User: Which surface of the target, a bacterial single-stranded DNA-binding protein, does this 92-residue minibinder cover?

Target: MSTHFSGEGNIGSPPEYREFANGNDEPRRLLRLNVYFDNPVPKKDGTFEDRGGFWAPVEIWHRDTEHWQALYQKGMRVLVEGRTVRDEWEDAEENERVTFRIEARRVGILPYRIEAVTLSPKPATER

Starting design: NSGLSEAEKQRRVDALVDEATSEAKDMAWAMMEAFAEAGVSDKNIRRFDNFFMVELNIAYPKARRGTLEEAEELFAGLRKKMGDMFLKILNQ

Modelled complex:
Amino acid sequence: MSTHFSGEGNIGSPPEYREFANGNDEPRRLLRLNVYFDNPVPKKDGTFEDRGGFWAPVEIWHRDTEHWQALYQKGMRVLVEGRTVRDEWEDAEENERVTFRIEARRVGILPYRIEAVTLSPKPATER
Amino acid sequence: NSGLSEAEKQRRVDALVDEATSEAKDMAWAMMEAFAEAGVSDKNIRRFDNFFMVELNIAYPKARRGTLEEAEELFAGLRKKMGDMFLKILNQ
């Protein structure tokens, strides 16, 4: 059973797209979103307090991410579903650190600031 | 500004922190682009990305809870740490 991640947050910067060579196969394509996962807790006065939100990169490995980079935008609220991945690295003092990166299976855009959407046409059915 | 409400003081801090966070991310992005242009390995680019995320997650909540002056100092410290790490990786 793999580690599961589910969280809701705001995209805080323009998406980053990169391609990586993959031998004789198609390149591996990465879309990286910088997301703030807030933790709003209701207060007695009806407002919310953020209790321990955090910034995390969300990595999407998919063949279509070159196209998707134009669809995700700073300021969108998203729902992220995927898994955490352990990443070992050295800090500035060469001490070993562990980070849990997020590899998303899907990133859903929540509609809160969207005024319109246009869908691609359905594939034509030839008769 | 001793005449400002606590809510107005917090709004000013939040605005500064949002702008400083955006500036730090732009700086980190530019540094990672410079690494790629200099031929720095993907492993070391990820090392920098991890370093930036850890340092951002230390500075950001402290800055939001602090005064304007404290928030400015925290983000100035973050930018200095980013610059130092950038040079360290380039000189490897």

Expert: It covers a face made mostly of strands, where the target's Trp55 and Trp89 lie among charged residues such as Arg32, Glu59, Asp87 and Arg101. The binder's second helix supplies most of the contacts, touching both tryptophans. Its first helix also meets Trp55, and its third reaches the target's loop residue Ala92. All structures and binding effects described here are computed, not measured.

User: What does the first trial, M32Q, do?

Expert: Predicted binding is improved, and this becomes the running best. On the binder's first helix, Met32 only grazes the target's Arg18, and Gln32 similarly grazes the target's Arg32. A polar amide may suit these charged surroundings better than methionine, though such faint contacts explain little.

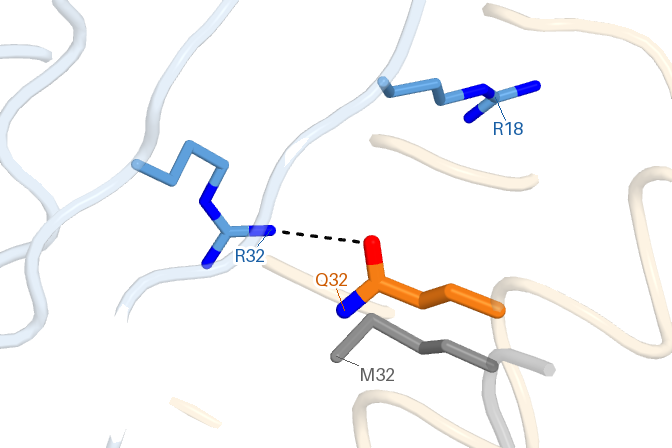
M32Q near the target's Arg18 and Arg32, with the old side chain gray, the new one orange and target residues blue. Here and below, any dashes link polar atoms that lie close in one sampled model; the text counts only contacts that most of the models share.

User: How does K88E fare on that background?

Expert: Predicted affinity decreases, so the edit is dropped. Lys88, on the binder's third helix, rests against the target's Ala92, which Glu88 hardly reaches. The lysine also pairs with the target's Glu94 in the starting design, so a negative charge is probably a poor match here. A new hydrogen bond from the binder's Asn50 to the target's Thr99 does not compensate.

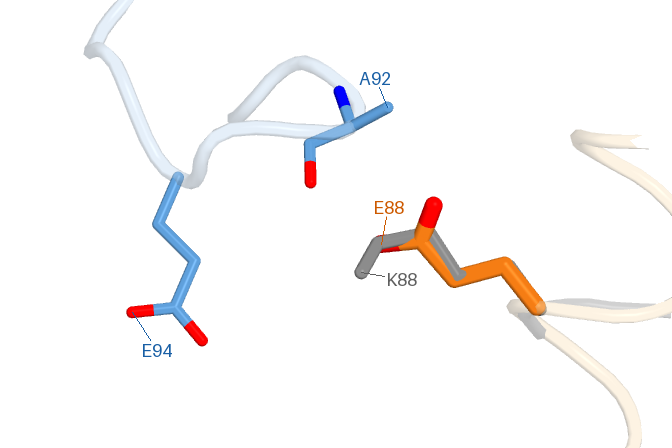
K88E with the target's Ala92 and Glu94.

User: And N57S/M85H?

Expert: The pair is predicted to be very harmful and is discarded. The binder's Asn57, on the second helix, lies against the target's Trp55 and hydrogen-bonds to its backbone, while Met85, on the third, touches the target's Ala92. The variant has no reliable placement on the target. Serine may be too short to keep that bond, but the histidine could also be responsible.

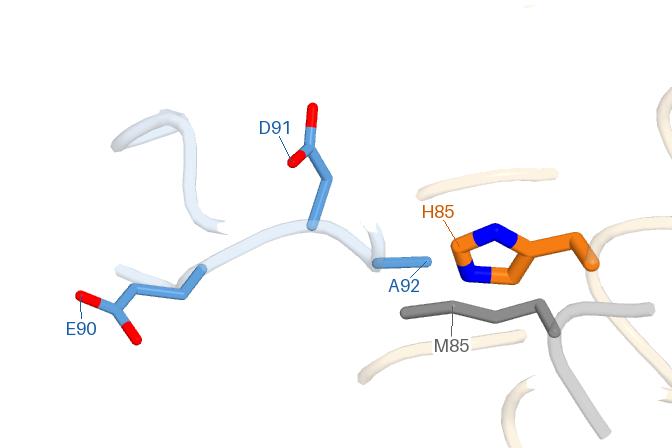
M85H with the target's Glu90, Asp91 and Ala92.

User: What about R64Y?

Expert: Predicted affinity decreases sharply, and the running best stands. Arg64, on the binder's second helix, forms a salt bridge with the target's Asp50. Uncharged Tyr64 finds no lasting contact, and the binder shifts position. This suggests that the charge pair helps hold the helix in place.

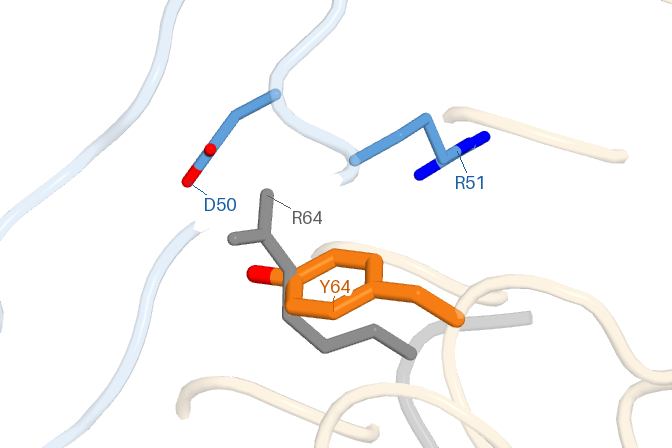
R64Y with the target's Asp50 and Arg51.

User: What happens with R47S/L56M, both on the second helix?

Expert: Predicted binding is greatly reduced, and neither edit is kept. The binder's Arg47 leans on the target's Glu90 and hydrogen-bonds to the backbone of Glu90 and Asp91. Ser47 touches the target's Trp89 instead, while Met56 meets the target's Trp55 just as leucine does. Losing arginine's long reach to the backbone is the likelier cause, although the edits are not separated.

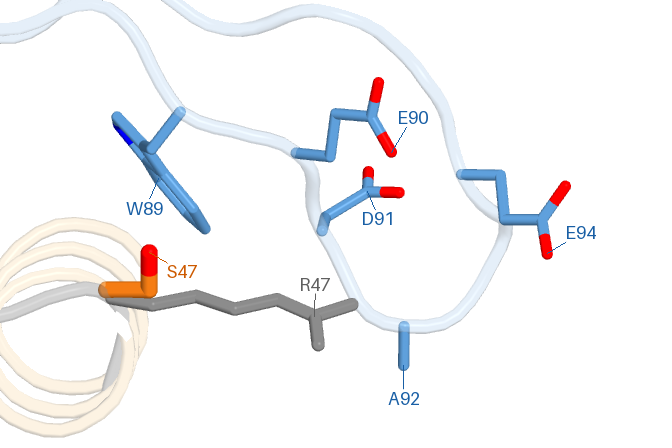
R47S with the target's Trp89, Glu90, Asp91, Ala92 and Glu94.

User: How about N50Q/K88I?

Expert: This trial is predicted to be very harmful, so it is set aside. The binder's Asn50, on the second helix, hydrogen-bonds to the target's Asp87 and sits against Trp89, and the binder's Lys88 touches the target's Ala92. With both replaced, the prediction cannot settle on a binding position. Glutamine's extra carbon may misplace the amide, and isoleucine removes a positive charge near acidic residues; either could matter.

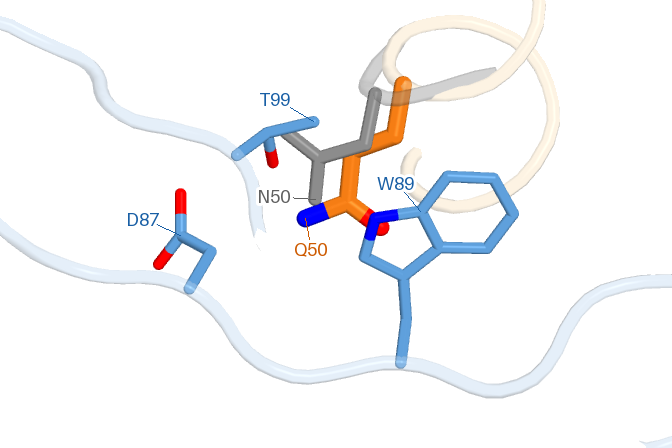
N50Q with the target's Asp87, Trp89 and Thr99.

User: What comes of D42V/F51Y?

Expert: Predicted affinity decreases steeply, leaving the running best as it is. On the binder's second helix, Asp42 makes a salt bridge with the target's Arg18, and Phe51 rests on the target's Trp89. Valine cannot pair with arginine, and tyrosine adds a hydroxyl to a nonpolar contact. The variant's placement is too uncertain to show which matters more.

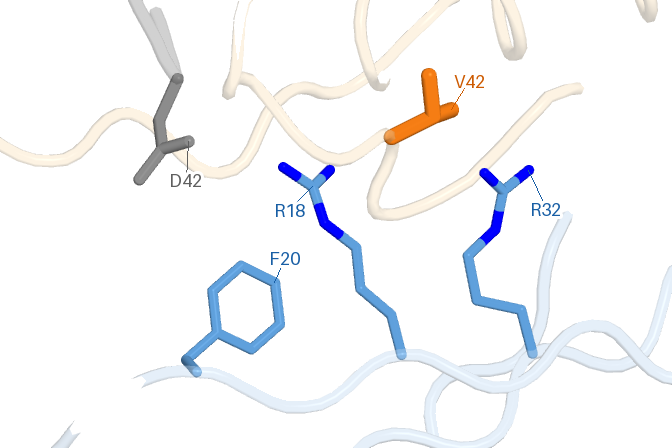
D42V, with the variant laid onto the earlier design's pose, beside the target's Arg18, Phe20 and Arg32.

User: And R46K/L56F?

Expert: Predicted binding is reduced, and the pair is dropped. Arg46, on the binder's second helix, bridges to the target's Glu59 and lies against Asp87 and the like-charged Arg101. Lys46 retains only the Asp87 contact, while Phe56 stays on the target's Trp55. The target's Arg101 gains a salt bridge with the binder's Asp49 and a hydrogen bond with its Asn50, apparently without making up the difference.

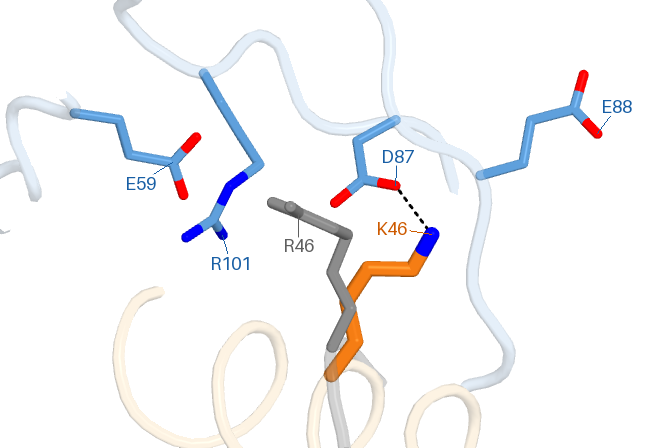
R46K with the target's Glu59, Asp87, Glu88 and Arg101.

User: What does R46K do alone?

Expert: It too is predicted to be harmful and is not kept, so the previous decline need not involve Phe56. The binder's Lys46 loses the bridge to the target's Glu59 and the close fit against Asp87 and Arg101, yet its charge remains near Arg101. Lysine may bear the cost of a positive charge here without arginine's compensating contacts.

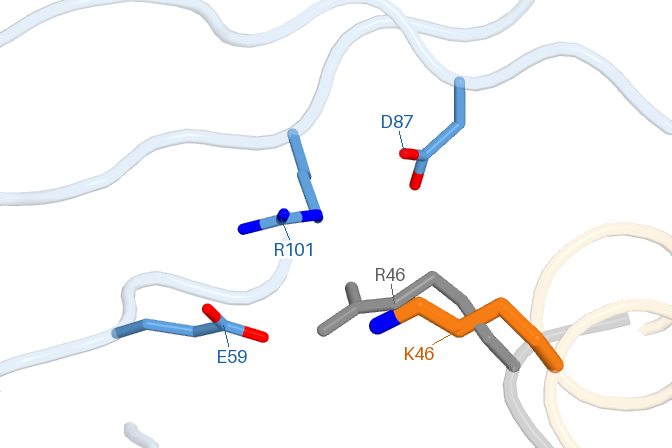
R46K alone with the target's Glu59, Asp87 and Arg101.

User: How does L56I/M85L compare with the running best?

Expert: Predicted binding is much reduced, so both edits are discarded. The binder's Ile56 still touches the target's Trp55, but the nearby binder residue Met53 no longer does, and Leu85 only brushes the target's Ala92. New hydrogen bonds, from the binder's Asn50 to the target's Thr99 and its Lys88 to the Ala92 backbone, do not rescue it. Branched replacements may fit these spots less well, though neither can be singled out.

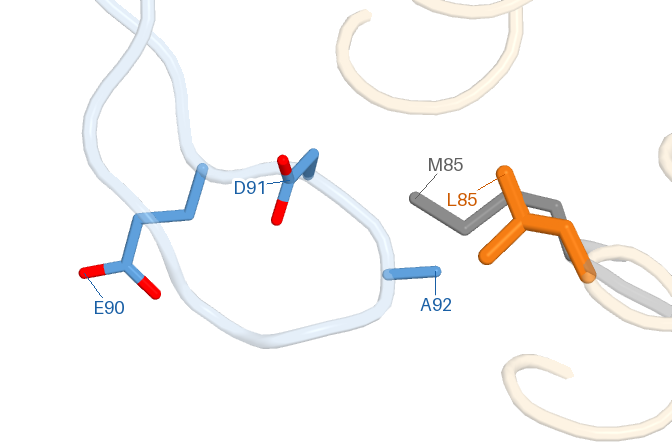
M85L with the target's Glu90, Asp91 and Ala92.

User: What about K25F/A28S, on the first helix?

Expert: Predicted affinity increases, and both edits join the running best. The binder's Phe25 touches the same target residues as Lys25: Ser13, Asn34 and Trp55. Position 28 has no consistent contact before or after, while the binder's Met53 now also meets the target's Ala56. An aromatic ring plausibly fits against tryptophan better than a flexible, charged chain, but a contribution from serine cannot be excluded.

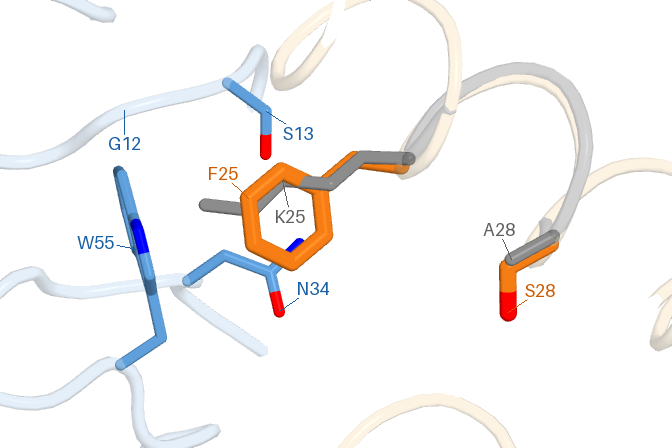
K25F/A28S with the target's Gly12, Ser13, Asn34 and Trp55.

User: What does N50M/L56R do to that design?

Expert: It is predicted to be very harmful and is not carried forward. The binder's Met50 touches the target's Asp87 and Trp89 but cannot replace asparagine's hydrogen bond to Asp87, and Arg56 brings a charge against the target's Trp55. The binder's Met53 gains the target's Thr99, but its Arg46 loses Glu59 and Arg101, and its Asp42 loses Phe20. Both trials replacing Asn50 fare badly, which suggests a need for its short amide, though each includes another edit.

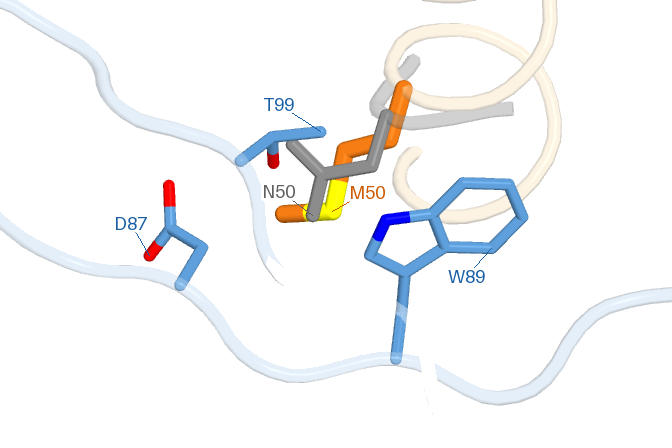
N50M with the target's Asp87, Trp89 and Thr99.

User: And Q32M/L56Y?

Expert: Predicted binding is reduced, so the binder keeps Gln32 and Leu56. Either residue at position 32 only skims the target's Arg18 and Arg32, and Tyr56 stays against the target's Trp55. The binder's Trp29 gains the target's Arg32, while its Asp42 leaves Phe20. These contacts give no clear explanation. The result agrees with the first trial's preference for glutamine, but tyrosine may share the responsibility.

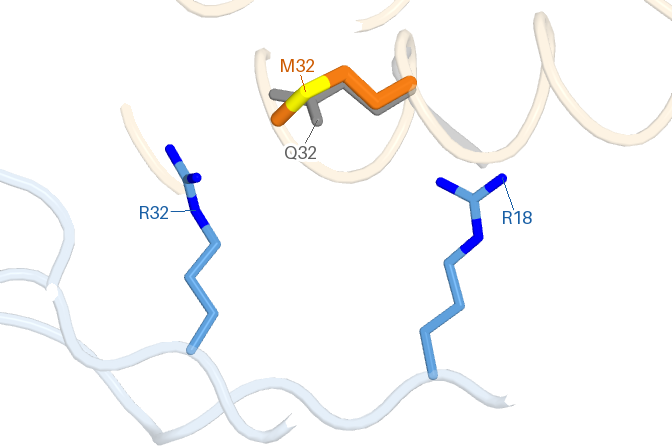
Q32M with the target's Arg18 and Arg32.

User: How does D26L/R46H turn out?

Expert: Predicted binding is about unchanged, and the running best stays. On the binder's first helix, Leu26 settles against the target's Pro14, which Asp26 scarcely touches. His46 gives up the bridge to the target's Glu59 and only grazes Asp87 and Arg101. The target's Lys74 trades a hydrogen bond with the binder's Ser22 for a salt bridge with its Asp18. The binder's Trp29 gains the target's Arg32, while its Asp42 and Lys88 lose Phe20 and Ala92.

Gains may be offsetting losses, and a mostly neutral histidine may avoid repelling Arg101. The Glu59 bridge thus appears dispensable in this combination.

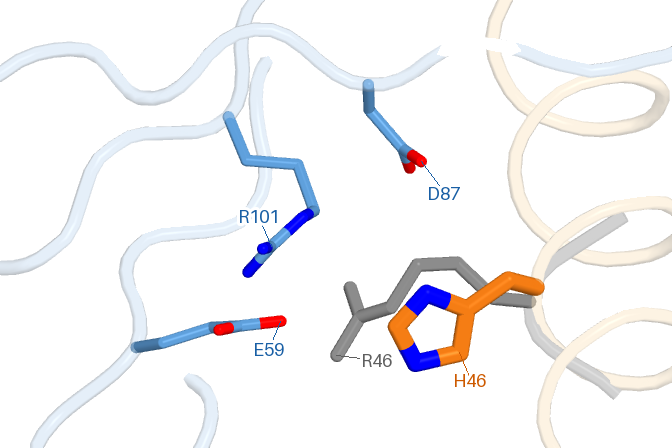
R46H with the target's Glu59, Asp87 and Arg101.

User: What about D26K/M27L?

Expert: The pair is predicted to be helpful and enters the running best. The binder's Lys26 lies against the target's Pro14, while neither methionine nor leucine at position 27 holds a target contact. The target's Lys74 again pairs with the binder's Asp18, and touches Ser22 without the hydrogen bond. The binder's Asp42 loses the target's Phe20. Like leucine, lysine offers proline more nonpolar surface than aspartate does, which may help, although Leu27 could contribute indirectly.

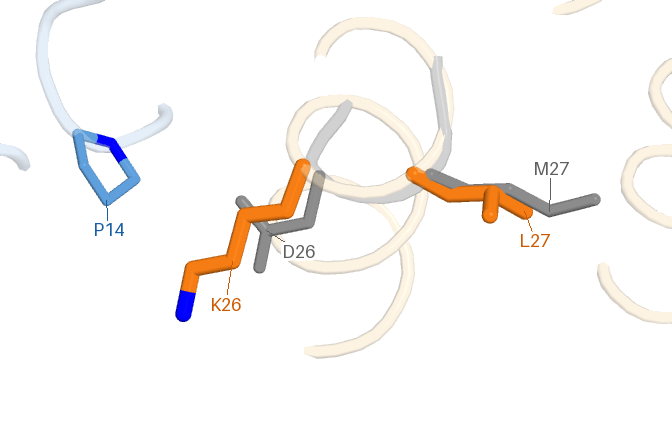
D26K/M27L with the target's Pro14.

User: And D49N/L56F?

Expert: These edits are predicted to be harmless but bring no clear gain, so they are not adopted. Asp49, on the binder's second helix, forms a salt bridge with the target's Arg32, whereas Asn49 only brushes Arg32 and Pro57. Phe56 keeps the contact with the target's Trp55. A new hydrogen bond from the binder's Gln32 to the target's Arg32 may compensate, along with contacts from the binder's Trp29 and Asp42 to the target's Tyr17 and Phe20.

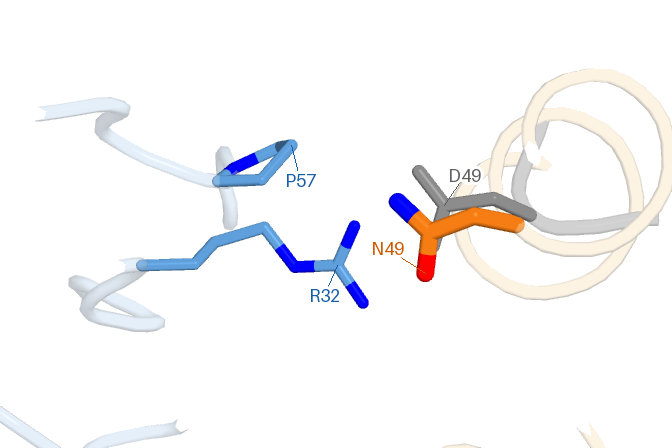
D49N with the target's Arg32 and Pro57.

User: Which design is best overall?

Expert: It is the one carrying K25F/D26K/M27L/A28S/M32Q, all on the first helix. Its predicted binding is greatly improved over the start, and its interface is modelled with confidence.

Final design: NSGLSEAEKQRRVDALVDEATSEAFKLSWAMQEAFAEAGVSDKNIRRFDNFFMVELNIAYPKARRGTLEEAEELFAGLRKKMGDMFLKILNQ

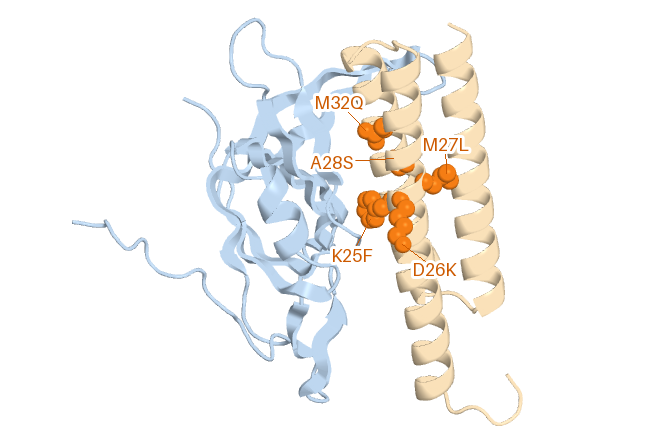
The whole final complex, with the target pale blue, the binder pale orange and side chains that differ from the start shown as orange spheres.

User: What does this target want from a binder?

Expert: The predictions favor covering both tryptophans with largely nonpolar side chains: the binder's Phe25, Met53, Leu56 and Tyr60 on the target's Trp55, and Phe51 and Val54 on Trp89. At the edges, they favor glutamine at binder position 32 and a chain at 26 that can rest on the target's Pro14.

They also favor keeping well-placed polar groups. The binder's Arg64 pairs with the target's Asp50, its Asn50 bonds to Asp87, and its Arg47 and Asn57 bond to the target's backbone. Its Asp42 near the target's Arg18 and Met85 on Ala92 also look worth keeping. Of these, only Arg64 is tested alone.

Edits to avoid, according to the predictions, are tyrosine at binder position 64, glutamate at 88 and lysine at 46. Arg46 and Asp49 can each be replaced without a predicted loss in particular combinations, but keeping the charge is no guarantee: a side chain's reach and shape appear to matter too.